Recognition of a DUF4157 domain by a nanobody

The site on this DUF4157 domain-containing protein posed a problem of mixed chemistry. Its helices and loops presented aromatic and aliphatic side chains among charged and polar groups, so a binder had to cover greasy surface while accommodating neighbours that favor water. All structures here were modeled, and every effect on binding is a prediction drawn from them, not a measurement.

Target sequence: MKIVQNKLIPPKGFIAITLFGVVFARKELNETSKNHEAIHVKQGNEMLWVFFYLWYCIEWLIRLIQYRDKMLAYYNISFEREAYINQLDDEYLIKRKLFSWIKYL

Starting nanobody: EVQLVESGGGLVQAGGSLRLFCAASGFPFKYFYMAWLRQAPGKRREWVALILNEGLASYADSVKDRFTISRDNAKNTVSLQMNSLKPEDTAIYFCARIRDTELDLWGQGTQVTVSS

Structure prediction before any mutation:
């Protein structure tokens, strides 16, 4: 996983964003944040990134209708569920199987 | 006042069961993920269980199939059911709030002691 520490990306108010397999961070990430973003890199790579973003947007809209709450919608996107629930397990990426995000739908 | 208060710890014999509780106050509980962690004497603090705001849970391998984390968003509580307890489970157990990727609020902890 490639991490680019900088002062421009992501926008102010955010700590890090993953874009096409590269993590852009405004400050040094702790181990939990690194693990969280690395899970998103695995998700993006296996879905060829275009389909990752497409599905992310579709699912966000579905969750927004379901929860009527932007914050709950974000937290309940399957990609985010997988990332958050496994971010404390430092061995998760070693044992993760392809398309594991499907279990979190 | 924002706080987490653990309870339910105590002394139990090996093979026994114990249920820990964590009462949360002062914040919108349903928007936060919660975790239980523990610290044994002479060891670093380790995660035990994590639960998402809608109830999906994960566990450390050492406690999988023996411990169950649950939450009640109406009562602002998190609980940890601990079954088949072993002396190795002896530790101070902490309830923690997860904000994004940080554990930013901790309880005082509750002692669990498992005798052989």
């Amino acid at each position: 996983m490639k991490i680019v520490q900088n002062k421009l990306i992501p926008p102010k108010g955010f700590i890090a964003i993953t874009l096409f397999g590269v993590v852009f961070a405004r400050k040094e990430l702790n181990e939990t944040s690194k693990n969280h973003e690395a899970i998103h890199v695995k998700q993006g790579n296996e879905m060829l990134w275009v389909f990752f973003y497409l599905w992310y947007c579709i699912e966000w809209l579905i969750r927004l209708i379901q929860y009527r709450d932007k914050m709950l919608a974000y937290y309940n996107i399957s990609f985010e569920r997988e990332a958050y629930i496994n971010q404390l397990d430092d061995e998760y990426l070693i044992k993760r199987k392809l398309f594991s995000w499907i279990k979190y739908l | 006042e924002v706080q987490l208060v653990e309870s339910g710890g105590g002394l139990v014999q090996a093979g026994g069961s114990l249920r820990l509780f964590c009462a949360a106050s002062g914040f919108p509980f349903k928007y936060f993920y919660m975790a239980w962690l523990r610290q044994a004497p002479g060891k670093r603090r380790e995660w035990v269980a994590l639960i998402l705001n809608e109830g999906l849970a994960s566990y450390a391998d050492s406690v999988k199939d023996r411990f169950t984390i649950s939450r009640d968003n109406a009562k602002n509580t998190v609980s940890l059911q601990m079954n088949s307890l072993k002396p190795e489970d002896t530790a101070i157990y902490f309830c923690a709030r997860i904000r994004d990727t940080e554990l930013d609020l901790w309880g005082q902890g509750t002692q669990v002691t498992v005798s052989s």

Numbering runs sequentially along each chain, without an antibody scheme. Residues belong to the binder unless identified as the target's. Each candidate was made from, and compared with, the incumbent, the best design up to that point.

Candidate 1. Alanine in place of Ser58, in CDR2, likely made the binder neither tighter nor looser. Serine had hydrogen-bonded to the backbone of target Ile85, whereas alanine only rested against that residue. The bond appeared dispensable, and the starting design remained the incumbent.

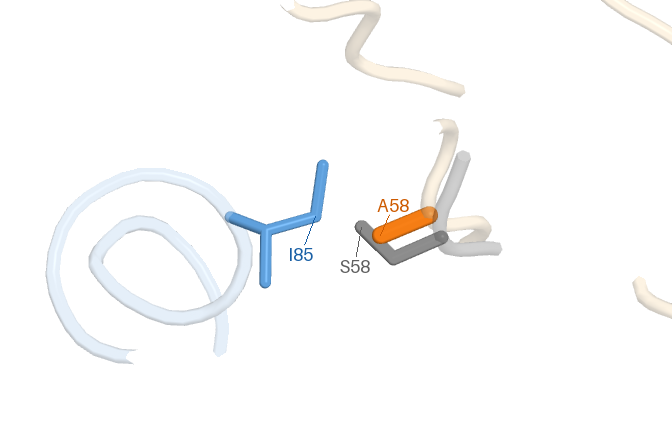
Alanine in place of Ser58 beside target Ile85, with the old side chain gray, the new one orange and target residues blue. In every panel, a dashed line is a polar contact in that particular model; the discussion ignores those that don't recur across predictions.

Candidate 2. With isoleucine in place of Leu50, in CDR2, binding probably improved. Both isomers touched target Ile85 and Leu88, but the surroundings shifted. In CDR3, Asp100 reached target Phe14, Leu103 met target Leu88, and the Thr101 backbone bonded to target Ser33. Ser58 lost its hydrogen bond, and Leu52 and Asp100 their contacts with target Tyr84. Branching nearer the backbone may have seated the binder differently. This candidate became the incumbent.

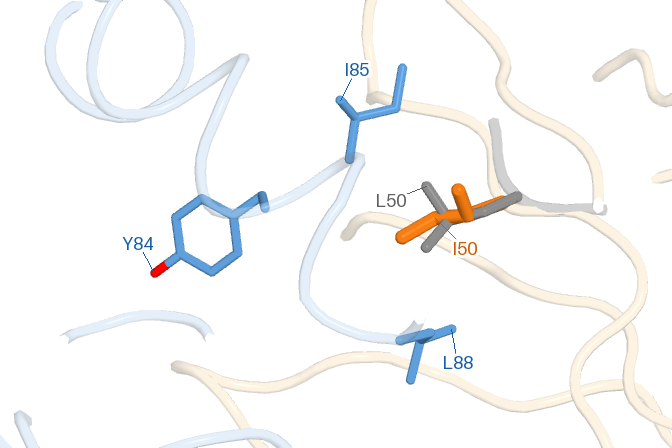
Isoleucine in place of Leu50, with target Tyr84, Ile85 and Leu88.

Candidate 3. Phenylalanine in place of Tyr31, in CDR1, brought no predicted change in binding. Without the hydroxyl, the ring lost its hydrogen bond to target Asp69 and its contact with target Met71, keeping only target Leu72. Such a bond may barely repay the cost of displacing water. The incumbent stood.

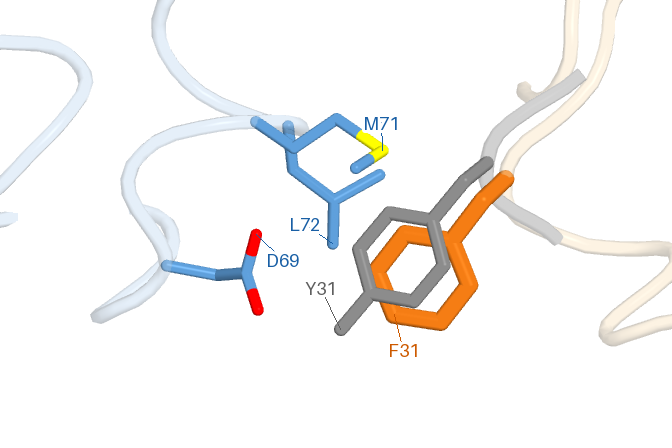
Phenylalanine in place of Tyr31, with target Asp69, Met71 and Leu72.

Candidate 4. With threonine in place of both Ile50 and Asp100, and arginine in place of Leu52 in CDR2, binding was expected to persist unchanged. Thr50 lost target Leu88. Arg52 bonded to target Asn76 but brought a like charge near target Arg81. Thr100 left target Phe14 and Ile15, bonding through its backbone to target Gln87. Gains and losses may have cancelled, and none of the substitutions was kept.

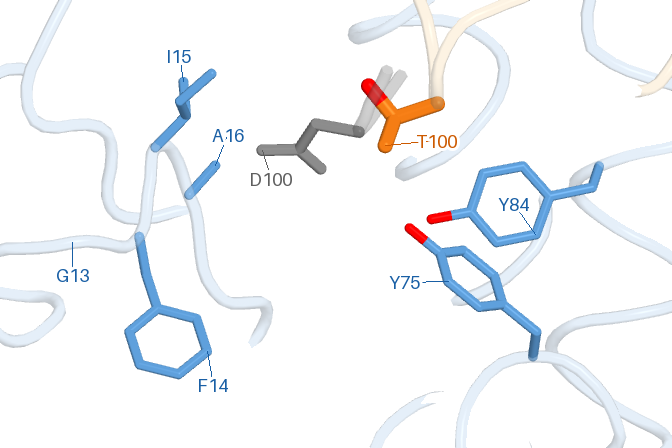
Threonine in place of Asp100, with target Phe14, Ile15, Tyr75 and Tyr84.

Candidate 5. Proline in place of Leu56, in CDR2, lowered the predicted affinity. Leucine had lain against target Ile85 and Tyr104; proline only grazed the former, and Asp100 lost target Phe14. Proline also restricts the backbone and lacks an amide hydrogen, which may have strained the loop. It was discarded.

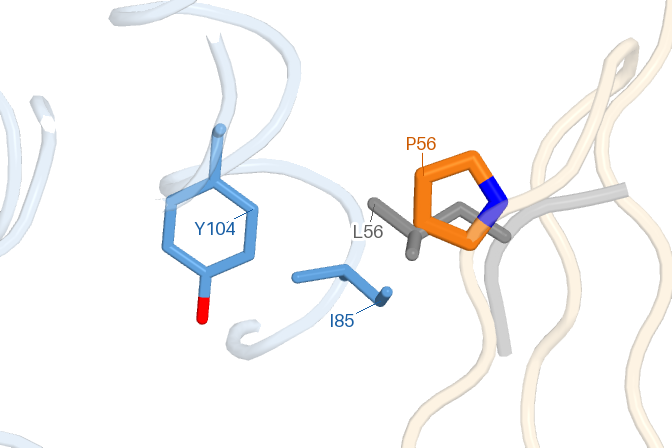
Proline in place of Leu56, with target Ile85 and Tyr104.

Candidate 6. Asparagine in place of Leu56 likely left the binder as tight as the incumbent, which was retained. It too gave up target Tyr104 and scarcely reached target Ile85. Since similar packing was lost without penalty, proline's cost more plausibly came from its backbone.

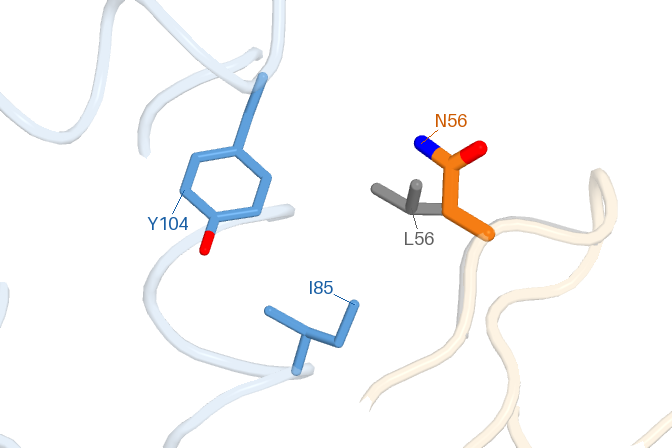
Asparagine in place of Leu56, with target Ile85 and Tyr104.

Candidate 7. With proline in place of Glu102, in CDR3, binding probably deteriorated. Proline kept contact with target Ile15 but lost target Asn30 and the salt bridge to target Lys27. Nearby, Asp100 released target Ile15 and the Thr101 backbone lost its bond to target Ser33, suggesting that the rigid ring had disturbed the loop. Glutamate stayed.

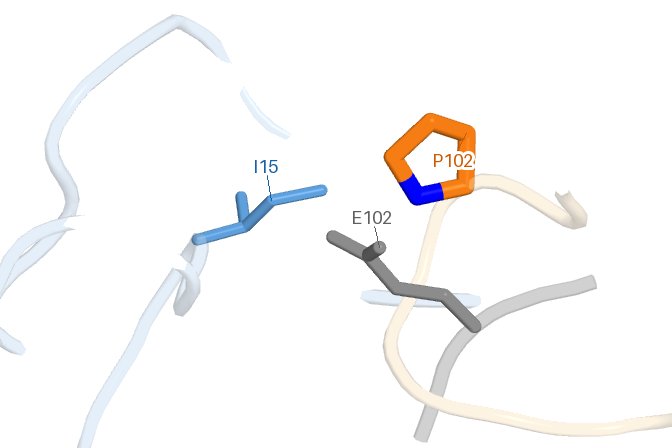
Proline in place of Glu102 beside target Ile15, with the old binder superimposed on the new pose.

Candidate 8. Tyrosine in place of Asp100 made no predicted difference to binding. Aspartate had touched target Phe14 and bonded to the backbone of target Ile15. Tyrosine instead lay against target Tyr75, its backbone bonding to target Gln87. One set of partners apparently compensated for another, and the incumbent held.

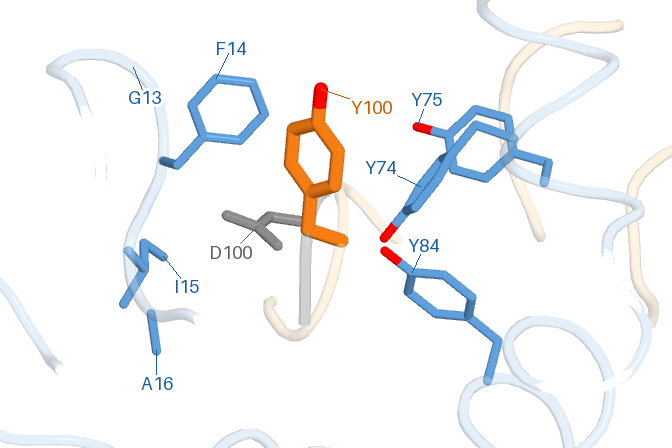
Tyrosine in place of Asp100, with target Phe14, Ile15, Tyr75 and Tyr84.

Candidate 9. When tyrosine took the place of Asn53, in CDR2, the modeled binding held steady. A hydrogen bond to target Asn76 gave way to packing against target Tyr67 and Leu72. The exchange of polar for nonpolar contact seemed even and was not adopted.

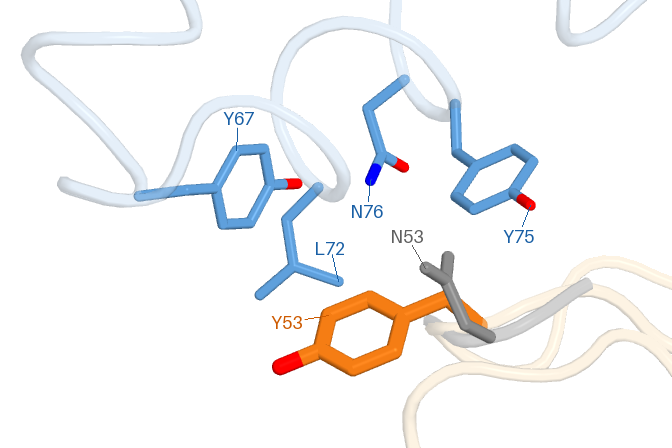
Tyrosine in place of Asn53, with target Tyr67, Leu72, Tyr75 and Asn76.

Candidate 10. Phenylalanine in place of Leu56 left the predicted affinity flat. The ring kept target Tyr104 and traded target Ile85 for target Arg81. Aromatic rings can pair well with arginine, but no net benefit emerged, and leucine remained.

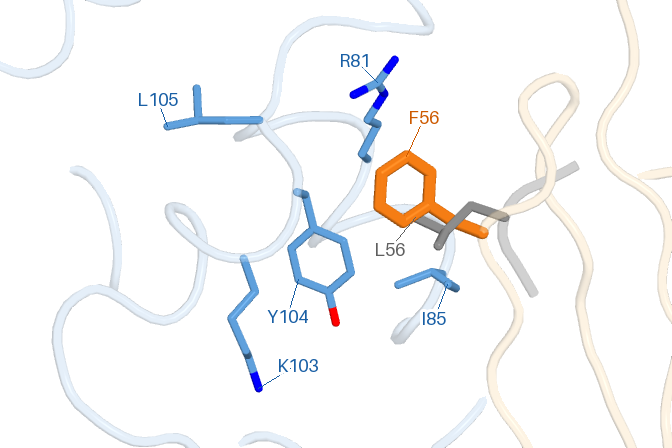
Phenylalanine in place of Leu56, with target Arg81, Ile85 and Tyr104.

Candidate 11. Glycine in place of Tyr33, in CDR1, likely made the binder tighter. Tyrosine had pressed against target Tyr75 and Tyr84 and bonded to the former's backbone; glycine made no lasting contact. Leu52 and Thr101, however, now reached target Tyr84, so the bulky ring may have obstructed a closer fit. This candidate became the incumbent.

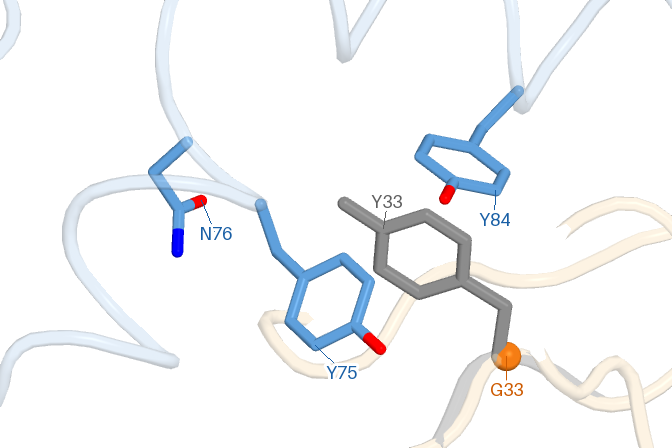
Glycine in place of Tyr33, with target Tyr75, Asn76 and Tyr84.

Candidate 12. With valine in place of Glu54, in CDR2, binding probably stayed the same. Both residues only brushed target Tyr67 and Asn76, and valine also grazed target Arg81. Leu56 lost its packing, again without evident cost. The incumbent was unchanged.

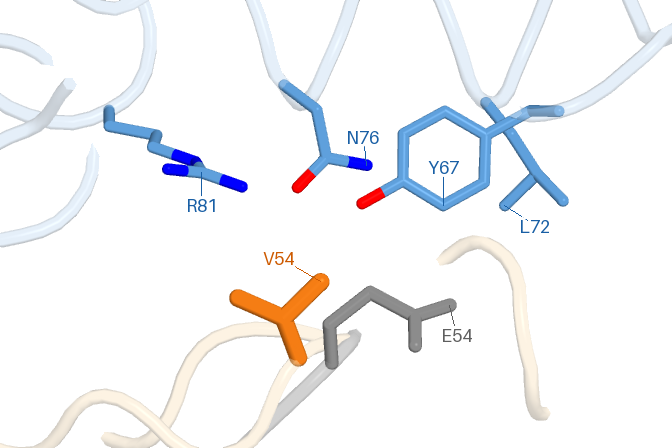
Valine in place of Glu54, with target Tyr67, Asn76 and Arg81.

Candidate 13. Aspartate in place of Glu54, tyrosine in place of Ser58 and asparagine in place of Thr101 together gave no predicted change. Asp54 formed a salt bridge with target Arg81, and Tyr58 added hydrogen bonds to target Asp89 and Lys95. Asn101 stayed against target Ser33 and His36 and gained bonds to target His36, Glu37 and Tyr84. Desolvating these polar groups may have consumed the benefit. None was carried forward.

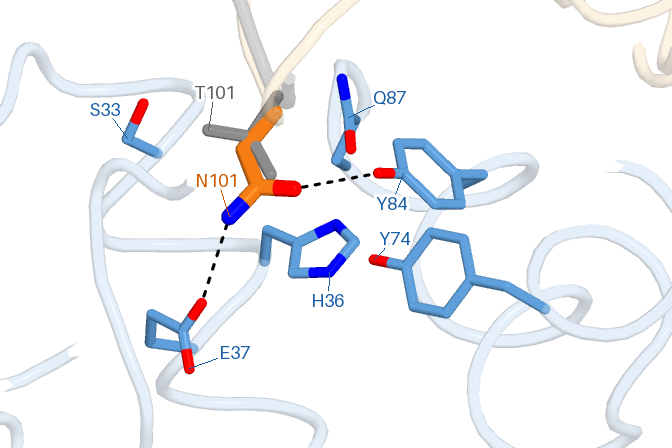
Asparagine in place of Thr101, with target Ser33, His36, Glu37 and Tyr84.

Candidate 14. With leucine restored in place of Ile50, binding was expected to weaken. Target Ile85 and Leu88 remained its partners, and Ser58 and Asp100 regained their original hydrogen bonds. Yet Ile98, in CDR3, and Thr101 lost their packing on target Tyr84, and the Thr101 backbone released target Ser33. The reversal supported the inference that shape at position 50 influenced how CDR3 sat. Isoleucine stayed.

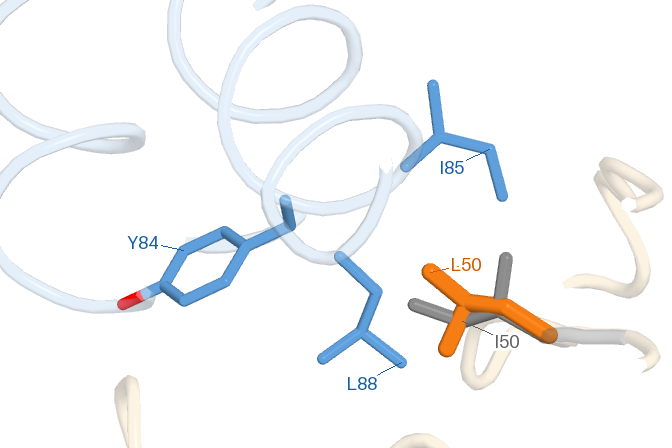
Leucine in place of Ile50, with target Tyr84, Ile85 and Leu88.

Candidate 15. Tyrosine in place of Phe32 and proline in place of Gly33, both in CDR1, with leucine in place of Ile98, raised the predicted affinity. Neither old CDR1 residue had held a steady contact. Now Tyr32 lay against target Met71 and Tyr75, and Pro33 against target Tyr75 and Tyr84, while Leu98 kept target Tyr84 and added target Gln87. Fuller coverage of the target's tyrosines was a plausible cause, though no single substitution could be credited. All three entered the new incumbent.

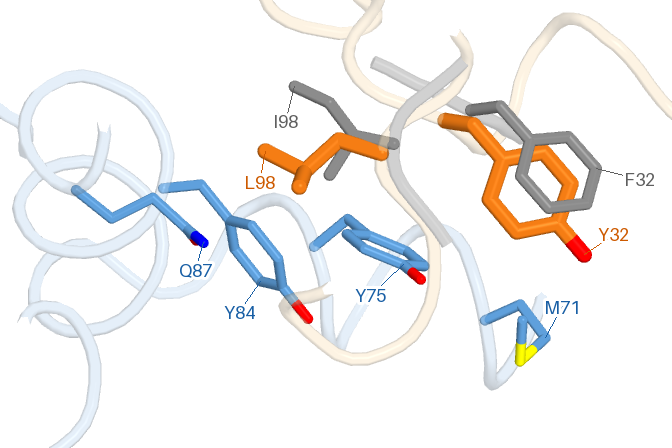
Leucine in place of Ile98 and tyrosine in place of Phe32, with target Met71, Tyr75, Tyr84 and Gln87.

Candidate 16. Tyrosine in place of Leu98 likely made the binder much looser. The ring kept target Gln87 but left target Tyr84 for target Thr32 and Leu88. Tyr31 and Tyr32 lost target Tyr75, and Pro33 lost target Tyr84, suggesting that the added bulk had levered CDR1 away. It was rejected.

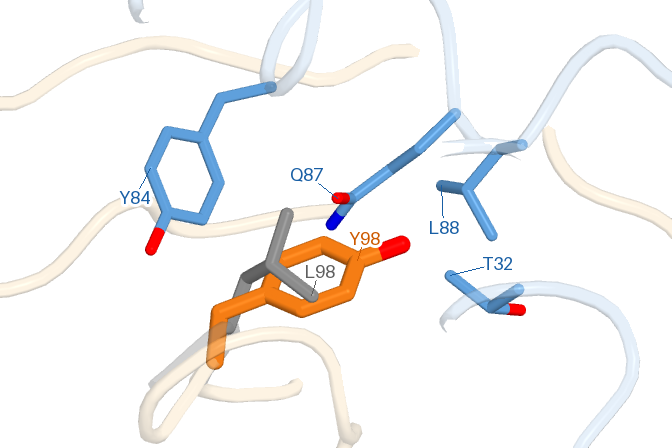
Tyrosine in place of Leu98, with target Thr32, Tyr84, Gln87 and Leu88.

Candidate 17. With threonine in place of Glu102, binding was probably unaltered. Threonine lost the salt bridge to target Lys27 and only skimmed target Ile15, Asn30 and Ser33. The bridge thus seemed expendable, pointing to backbone constraint as the cause of proline's penalty here. The incumbent stood.

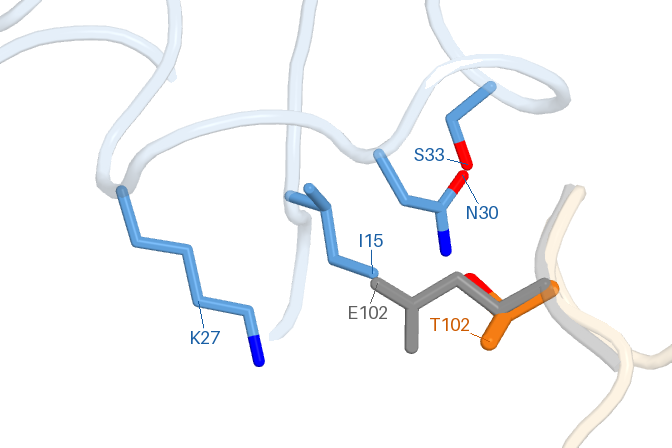
Threonine in place of Glu102, with target Ile15, Lys27, Asn30 and Ser33.

Candidate 18. Asparagine in place of Asp100 produced no predicted change in binding. The amide still touched target Ile15 but no longer bonded to its backbone. Neither the charge nor that bond appeared necessary, and the substitution was not kept.

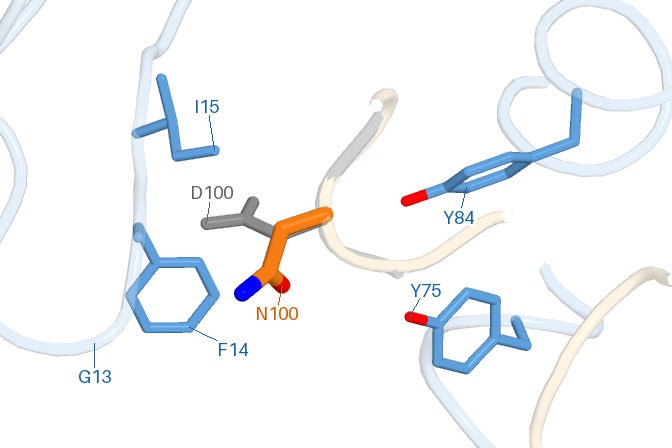
Asparagine in place of Asp100, with target Phe14, Ile15, Tyr75 and Tyr84.

The best design was candidate 15, which carried Tyr32, Pro33, Ile50 and Leu98. It was predicted to bind far better than the starting nanobody, and its interface was modeled with confidence.

Final nanobody: EVQLVESGGGLVQAGGSLRLFCAASGFPFKYYPMAWLRQAPGKRREWVAIILNEGLASYADSVKDRFTISRDNAKNTVSLQMNSLKPEDTAIYFCARLRDTELDLWGQGTQVTVSS

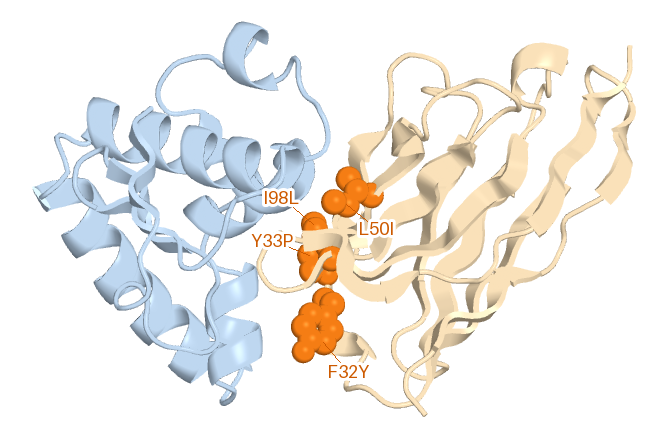
The final complex, with the target pale blue, the binder pale orange and side chains that differ from the start as orange spheres.

The predictions favored a close nonpolar fit over target Tyr75, Tyr84, Ile85 and Leu88. On the binder, this meant isoleucine rather than leucine at position 50, a compact residue at 33 and an aliphatic one at 98, with Tyr32, Pro33 and Leu98 supported only as a set. Tyr31, Leu52 and Thr101 completed the contact, as did framework Trp47, which was never varied. Positions 53, 54, 58 and 100 tolerated the replacements tried, and added hydrogen bonds or salt bridges brought no evident gain. The features to avoid, by these predictions, were tyrosine at 33 or, above all, at 98, and proline at 56 or 102.